Scientist: How does a binder grip a strand with exposed backbone groups and, beside it, a helix that mixes small nonpolar side chains with charged ones? That is the problem at this site on a Vibrio acylphosphatase, and our binder is a nanobody.

The target sequence is: MMPKGMKFKICGKVQGVGFRYHTAYFALSIGLTGYAKNLVEGDVEVVAFGTDTQLVQMAEFLVKGPRGSRVDGVVKEEIVDTAKRYNGFNIL

The starting nanobody is: QVQLQESGGGLVMTGGSLRLSCAVSGRTFSTLNMAWFRQAPGKEREFVSGMNSDGSITYSADSVKDRFTISRDKTKNTVYLQMNSLKPEDTAVYYCAAVRDLGLIFTRRPESYDYWGQGTQVTVSS

Here is the predicted structure of the unmutated complex.
């Protein structure tokens, strides 16, 4: 099966609260690759590659949010350009 | 295009239960993110519980997460809110809301929702 790429944008109290670290740890634990990145406007961008099941698990994690954060919204967009790959899950 | 109709509200004693229903018409049910909001007198409309379009993700406000459960019946195009262990603080008009699944998984912000029902009153007496 081909891995799918998904871009998530998470808004709320999600910067400066350990969100990216907890997200990267979770992603690695279930086998996703990609990154979590702080955006200038205060949101977090998460790009993840994996199976449909893994991507649903990531979405569930992001909606709940790790302790210390408050997630107010999550938007996803499928990544159609699959040329770019990641070997792990980075914090940017 | 999309119409929402709530039912099931009423008067209930503290500790009681109610189930709210939201009938969805317009035949776009599987493409909609659904949520329940409530508004008490003198307060702003607040998020209660939500479900994404394919039903794989549900989420609830911390104040109700152990007491309220969102569910659906796809064959009836209906979303439910099961409310248990009701408290006087739950007294409010409850609204069903929907928005197209154009990439949105979750939002607690009322302004993100395009379609709204008329509301159903829930009154919890002490």
């Amino acid at each position: 099966m081909m891995p799918k790429g998904m871009k998530f944008k998470i808004c709320g109290k999600v910067q400066g609260v350990g969100f990216r670290y907890h997200t990267a740890y979770f992603a690695l634990s279930i086998g996703l690759t990609g990154y979590a990145k702080n955006l200038v406007e205060g949101d977090v961008e998460v790009v993840a590659f994996g199976t449909d099941t893994q991507l649903v698990q990531m979405a569930e994690f992001l909606v709940k949010g790790p302790r210390g954060s408050r997630v107010d919204g999550v938007v996803k967009e499928e990544i159609v350009d699959t040329a770019k790959r990641y070997n792990g899950f980075n914090i940017l | 295009q999309v119409q929402l109709q709530e039912s099931g509200g009423g008067l209930v004693m503290t500790g009681g239960s109610l189930r709210l229903s939201c009938a969805v018409s317009g035949r776009t049910f599987s493409t909609l993110n659904m949520a329940w909001f409530r508004q008490a007198p003198g307060k702003e409309r607040e998020f209660v519980s939500g479900m994404n379009s394919d039903g794989s993700i549900t989420y609830s406000a911390d104040s109700v997460k152990d007491r309220f459960t969102i569910s659906r019946d796809k064959t009836k195009n209906t979303v439910y809110l099961q409310m248990n262990s009701l408290k006087p603080e739950d007294t409010a008009v409850y609204y069903c809301a929907a928005v197209r699944d154009l990439g949105l998984i979750f939002t607690r912000r009322p302004e993100s929702y395009d379609y709204w029902g008329q509301g159903t009153q829930v009154t919890v007496s002490s």

Colleague: Every structure and effect here is computed, and none rests on a binding measurement. Numbering runs sequentially along each chain, without an antibody scheme. The nanobody's CDR3 lies along the target strand, where G103 pairs backbone to backbone with target K76, I105 and F106 with target V74, and R108 with target D72. Its R108 and R109 also form salt bridges to D72. From CDR2, I57 rests on the target helix at A59 and V63, and Y59 on V63.

Scientist: Does Y59Q in CDR2 do anything to binding at all?

Colleague: Yes, it is predicted to strengthen it greatly. Tyrosine only leans on target V63, whereas glutamine keeps that contact and adds a hydrogen bond to the V63 backbone. Its flexible amide probably satisfies a polar group that the ring cannot. The binder's F106 loses touch with target G73, but this mutant still becomes the parent sequence.

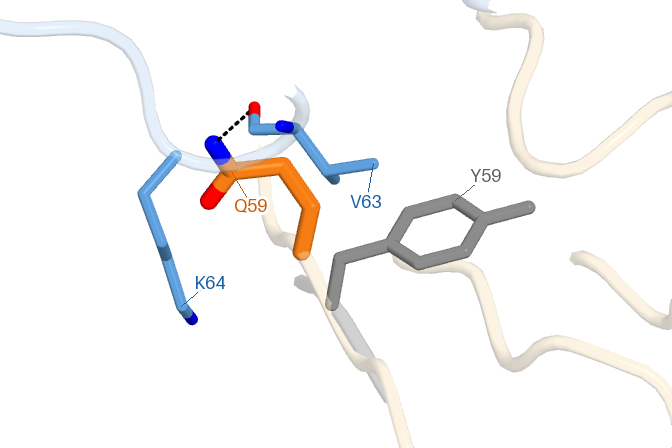
Y59Q is shown beside target V63 and K64, with the old side chain gray, the new one orange and target residues blue. Each close-up shows one of several predicted models, with close polar atoms joined by dashes; the description keeps to bonds found in a majority of the models.

Scientist: How does the Q59D mutant bind compared with the parent sequence?

Colleague: Far more weakly, by prediction. No reliable bound arrangement emerges, so there are no new contacts to read. Aspartate is shorter than glutamine and, when charged, cannot donate a hydrogen bond, so it plausibly fails to engage the backbone of target V63. We keep Q59.

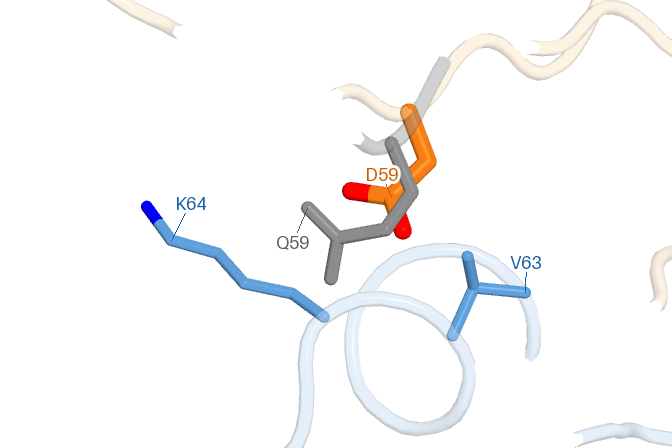
Q59D is shown with target V63 and K64.

Scientist: Is the R108N mutant, altered in CDR3, predicted to bind weaker or stronger?

Colleague: Stronger, going by the prediction. Arginine's salt bridge to target D72 and its hydrogen bond to the V71 backbone both go. Asparagine keeps the backbone pairing and packing with D72 and hydrogen-bonds to it as well. An exposed salt bridge often yields little because water competes for both charges, and a short amide may be cheaper to hold still. N108 joins Q59 in the parent sequence.

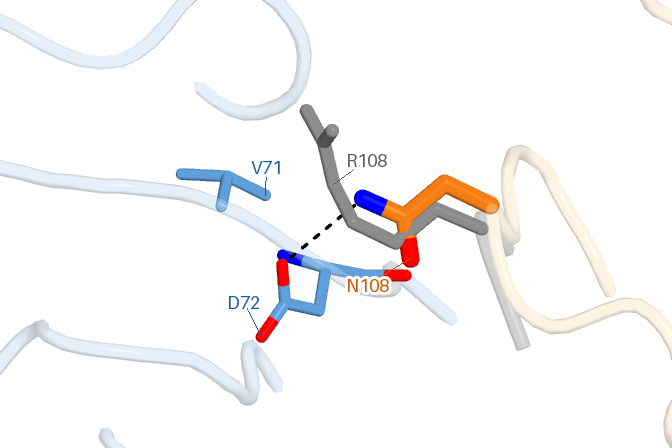
R108N is shown with target V71 and D72.

Scientist: Would swapping the parent sequence for I57F/Q59Y/F106G improve our hit?

Colleague: No, the prediction is a large setback, with no dependable placement on the target. In the parent sequence, I57 lies against target A59, E60 and V63, Q59 bonds to the V63 backbone, and F106 covers V63 and D72. These replacements disturb the cover around V63 from several sides at once, so none can be blamed individually.

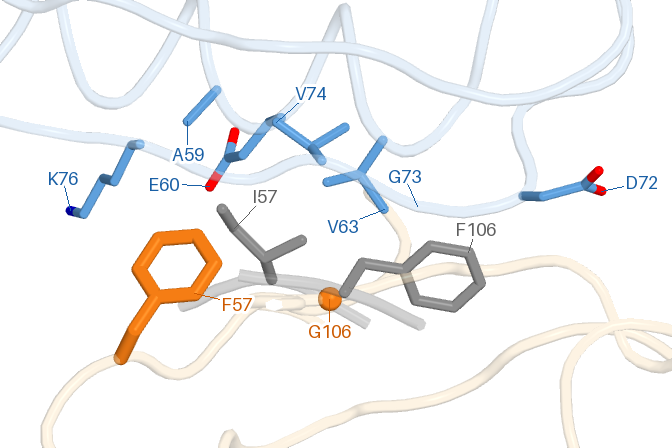
F106G and I57F are shown with target A59, E60, V63, D72, G73, V74 and K76.

Scientist: Does F106D on its own affect binding?

Colleague: Yes, it is expected to weaken it severely, and the mutant has no trustworthy docked position. Phenylalanine spans the target's helix and strand. Aspartate would remove that nonpolar surface and put a negative charge near target D72, either of which could be costly.

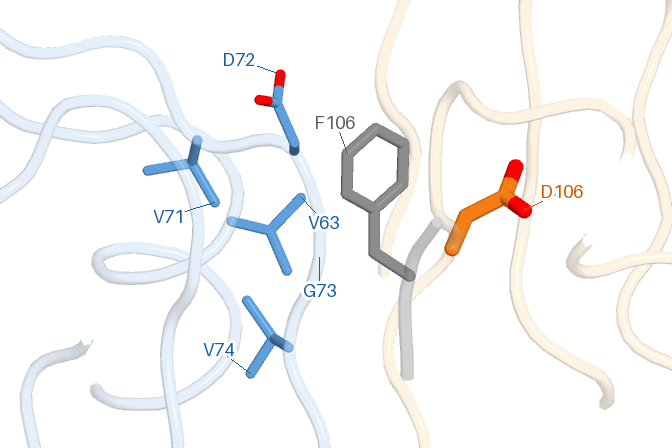
F106D, laid onto the earlier design's pose, is shown with target V63, V71, D72, G73 and V74.

Scientist: How does Q59Y alone compare with the parent sequence?

Colleague: It binds much more weakly in the model. Tyrosine still touches target V63, but the hydrogen bond to its backbone disappears, and the binder's I57 slips off V63. The binder's F106 regains target G73 and R109 regains its salt bridge to D72, without making up the loss. This supports the amide's importance, now with N108 present.

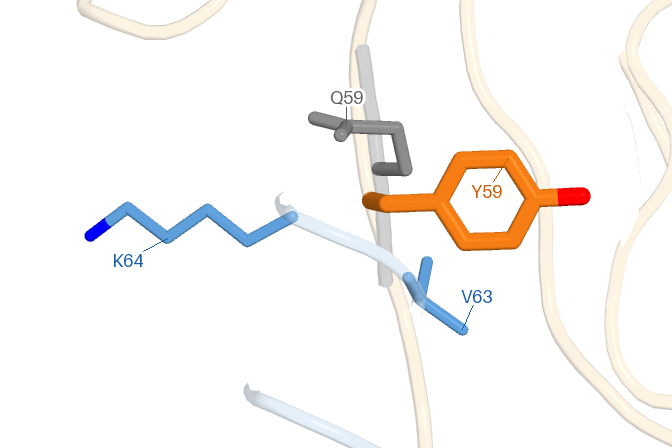
Q59Y is shown with target V63 and K64.

Scientist: Is the F106L mutant expected to bind weaker or stronger?

Colleague: Much weaker is the prediction, and the complex cannot be modelled with confidence. Leucine is nonpolar too, so hydrophobicity alone seems insufficient. I infer that lying across target V63 and D72 takes the breadth of a flat ring. F106 stays.

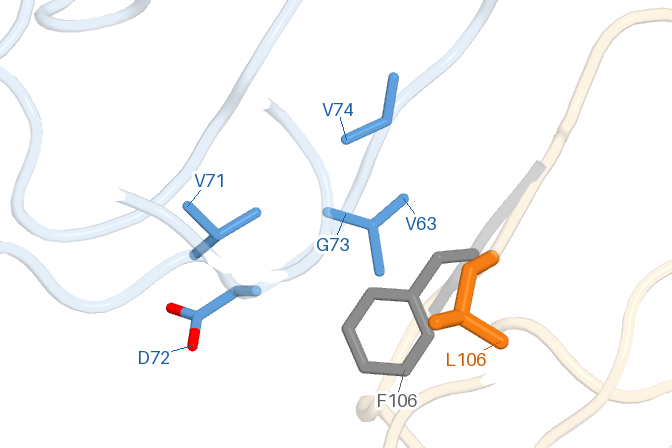
F106L is shown with target V63, V71, D72, G73 and V74.

Scientist: Would moving to I105M in CDR3 be an improvement?

Colleague: No, it is a major predicted setback. Methionine retains the backbone bond to target V74 and the packing on V74 and K76, but loses isoleucine's contact with target F8. The binder's R109 picks up its salt bridge to D72, to no avail. Isoleucine branches close to the backbone, which favors a strand conformation, and methionine may be too flexible to fit as snugly.

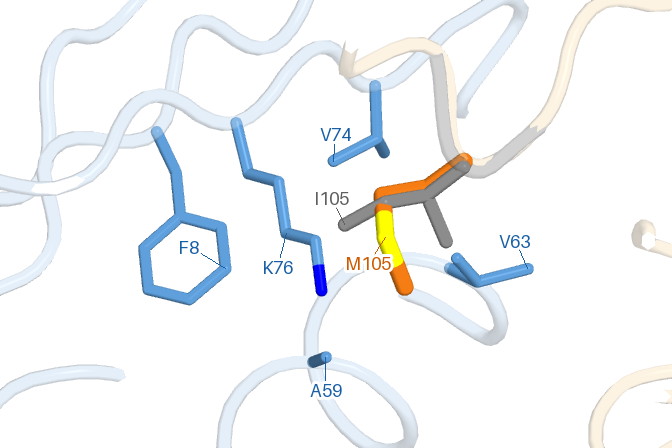
I105M is shown with target F8, A59, V63, V74 and K76.

Scientist: Does the neighboring replacement L104S change binding?

Colleague: Yes, it is predicted to weaken it. Both leucine and serine merely graze target V74 and V75, so direct contacts explain little. Elsewhere, the binder's I105 trades target F8 for V63, and I57 loses target E60. Leucine may help set the loop's shape, and it stays.

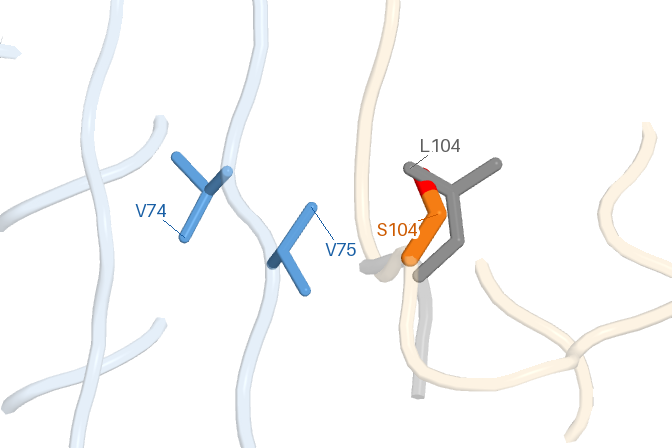
L104S is shown with target V74 and V75.

Scientist: How does I57F/F106Q/T107V bind relative to the parent sequence?

Colleague: Far more weakly, according to the prediction, which finds no convincing complex. The binder's I57 normally sits on the helix and F106 spans helix and strand, while T107 only brushes target D72 and G73. Losing the ring at 106 could be enough, given the single replacements there, but the effects of I57F and T107V remain unresolved.

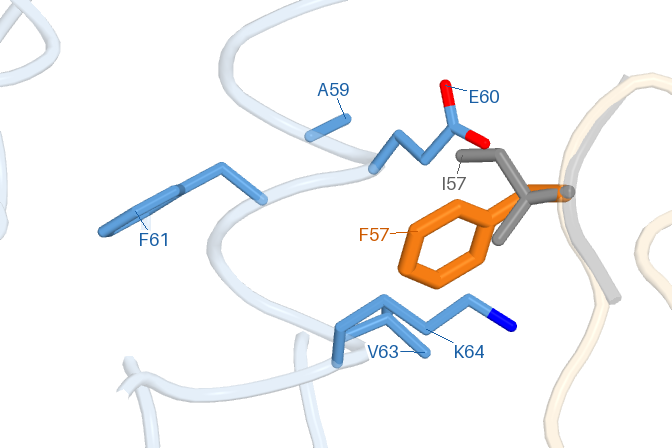
I57F, laid onto the earlier design's pose, is shown with target A59, E60, F61, V63 and K64.

Scientist: Is the L32Y/V99Y/F106Y mutant predicted to bind weaker or stronger?

Colleague: Stronger, as modelled. Y106 keeps the backbone bond to target V74 and the packing on V63 and D72, and extends over V71 and G73. The binder's Q59 gains a hydrogen bond to the target K64 backbone, while I105 shifts from target F8 to V63. Positions 32 in CDR1 and 99 in CDR3 have no persistent target contact before or after. The wider coverage by Y106 is a tempting explanation, but the other tyrosines could act through loop shape, so the credit belongs to the set. All three enter the parent sequence.

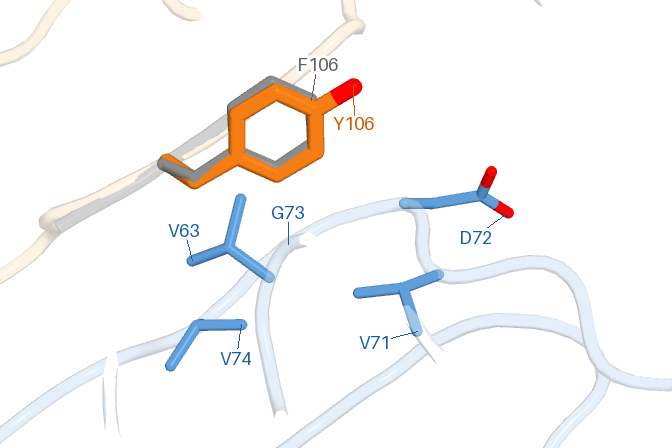
F106Y is shown with target V63, V71, D72, G73 and V74.

Scientist: Would switching to I105E improve our hit?

Colleague: No, it is computed to be a large step back. Glutamate forms a salt bridge with target K76 and still holds V74, but gives up the packing on V63. A charge pair apparently cannot repay the loss of a compact nonpolar side chain here. Like methionine, glutamate also lacks isoleucine's branch near the backbone.

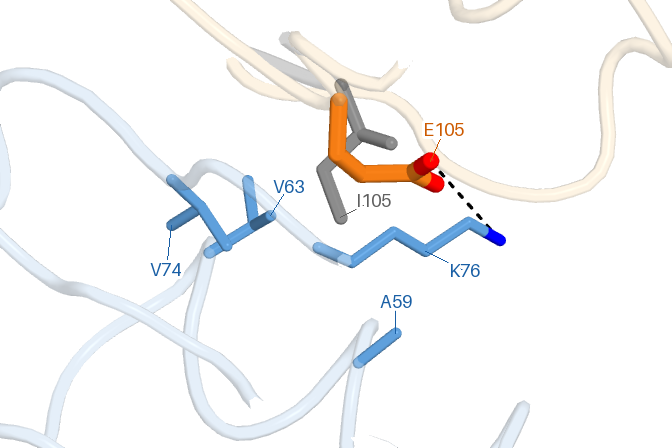
I105E is shown with target A59, V63, V74 and K76.

Scientist: Does L104F do anything to binding?

Colleague: Yes, it is predicted to weaken it sharply. Phenylalanine packs against target V75, which leucine hardly reaches, but the binder's distant Q59 loses its bond to the target K64 backbone. The ring may be nudging the whole nanobody out of its preferred seat. We keep L104.

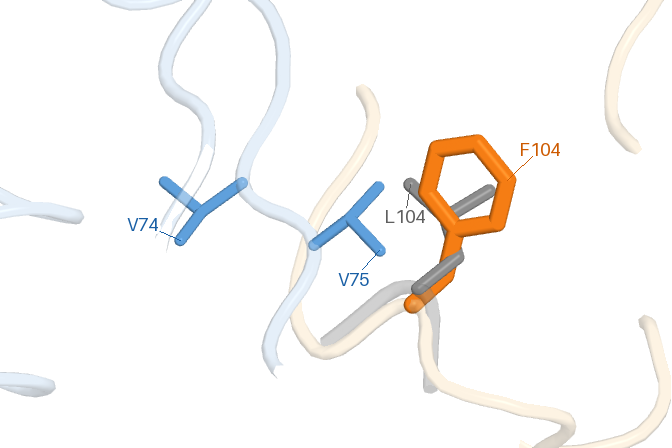
L104F is shown with target V74 and V75.

Scientist: How does the Y106A mutant compare with the parent sequence?

Colleague: Its modelled binding is far weaker. Alanine preserves the backbone bond to target V74 and touches V63, but leaves V71, D72 and G73 without the ring's cover. The binder's Q59 also loses its bonds to the backbone of target V63 and K64, suggesting that the ring helps hold CDR2 against the helix.

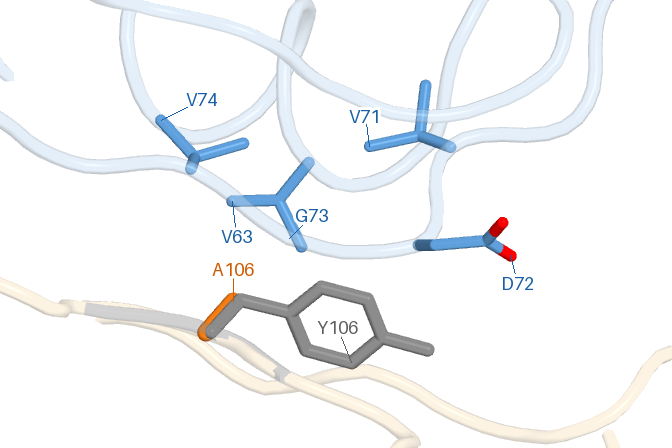
Y106A is shown with target V63, V71, D72, G73 and V74.

Scientist: With T58I in CDR2, is the nanobody expected to bind weaker or stronger?

Colleague: Probably neither; the predictions are roughly equal. The backbone of T58 hydrogen-bonds to target K64, whereas isoleucine makes no lasting contact, and the binder's Q59 loses its K64 bond too. Those links therefore look dispensable, and losing the Q59 one is unlikely to explain the L104F result by itself. T58 stays.

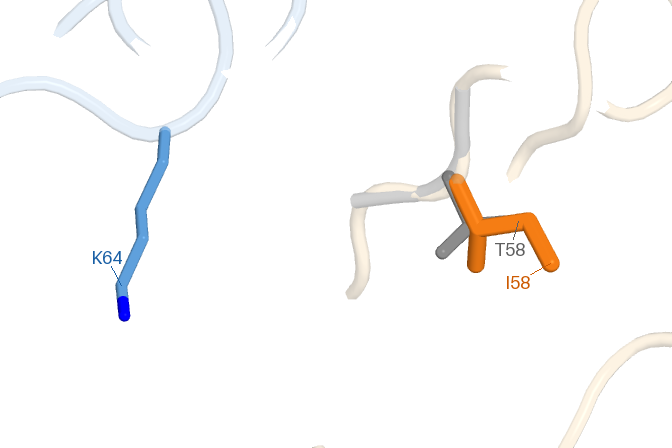
T58I is shown with target K64.

Scientist: Would swapping in S56T, also in CDR2, help?

Colleague: No, it is expected to be a lateral change. Serine and threonine both just skim target E60, so the added methyl group seems to have little to gain or disturb. The parent sequence keeps S56.

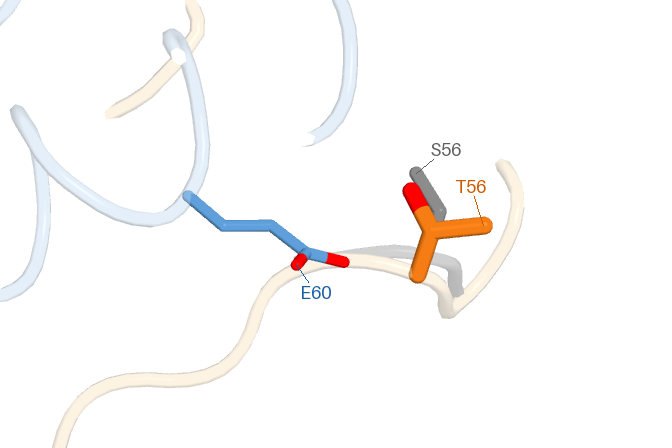
S56T is shown with target E60.

Scientist: Does L104W affect binding?

Colleague: Yes, it weakens it greatly in the prediction. Tryptophan presses on target G73, V74 and V75, much more contact than leucine makes, while the binder's Q59 again loses its bond to target K64. The contacts do not fully explain the drop. With serine and both aromatics faring worse, I infer that a medium nonpolar side chain best suits this loop's shape.

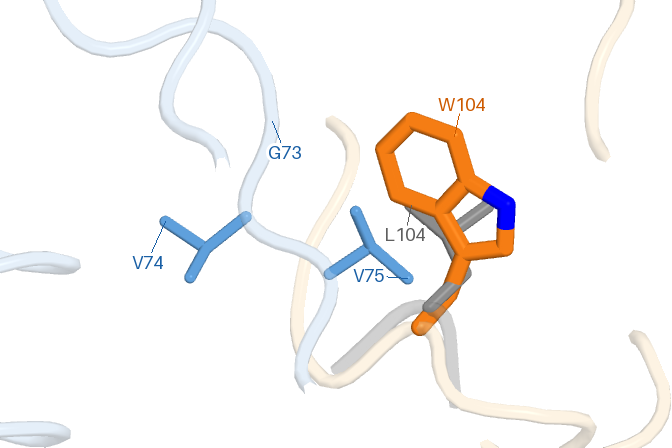
L104W is shown with target G73, V74 and V75.

Scientist: Which design comes out best overall?

Colleague: The one carrying L32Y/Y59Q/V99Y/F106Y/R108N. It has a confidently modelled interface and is predicted to bind far better than the starting nanobody.

Its sequence is: QVQLQESGGGLVMTGGSLRLSCAVSGRTFSTYNMAWFRQAPGKEREFVSGMNSDGSITQSADSVKDRFTISRDKTKNTVYLQMNSLKPEDTAVYYCAAYRDLGLIYTNRPESYDYWGQGTQVTVSS

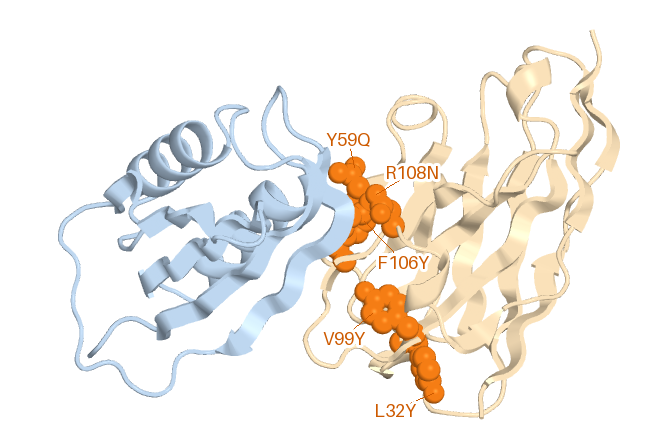
The whole final complex is shown with the target pale blue, the binder pale orange and the side chains that differ from the start as orange spheres.

Scientist: So what does this target want from a binder?

Colleague: The predictions favor a CDR3 that pairs with the target backbone at D72, V74 and K76, together with close packing around target V63. On the binder, that means an aromatic ring at 106 spanning helix and strand, a branched nonpolar isoleucine at 105, and a short amide at 108 facing target D72. In CDR2 they favor glutamine at 59, bonding to the helix backbone. I57 stays against the helix, though it is never varied alone, and positions 56 and 58 tolerate the replacements tried.

They disfavor a nonaromatic side chain at 106, methionine or glutamate at 105, tyrosine or aspartate at 59, and either serine or a large ring in place of L104. An added salt bridge or extra packing is no guarantee of better predicted binding here, especially when it costs the fit around target V63.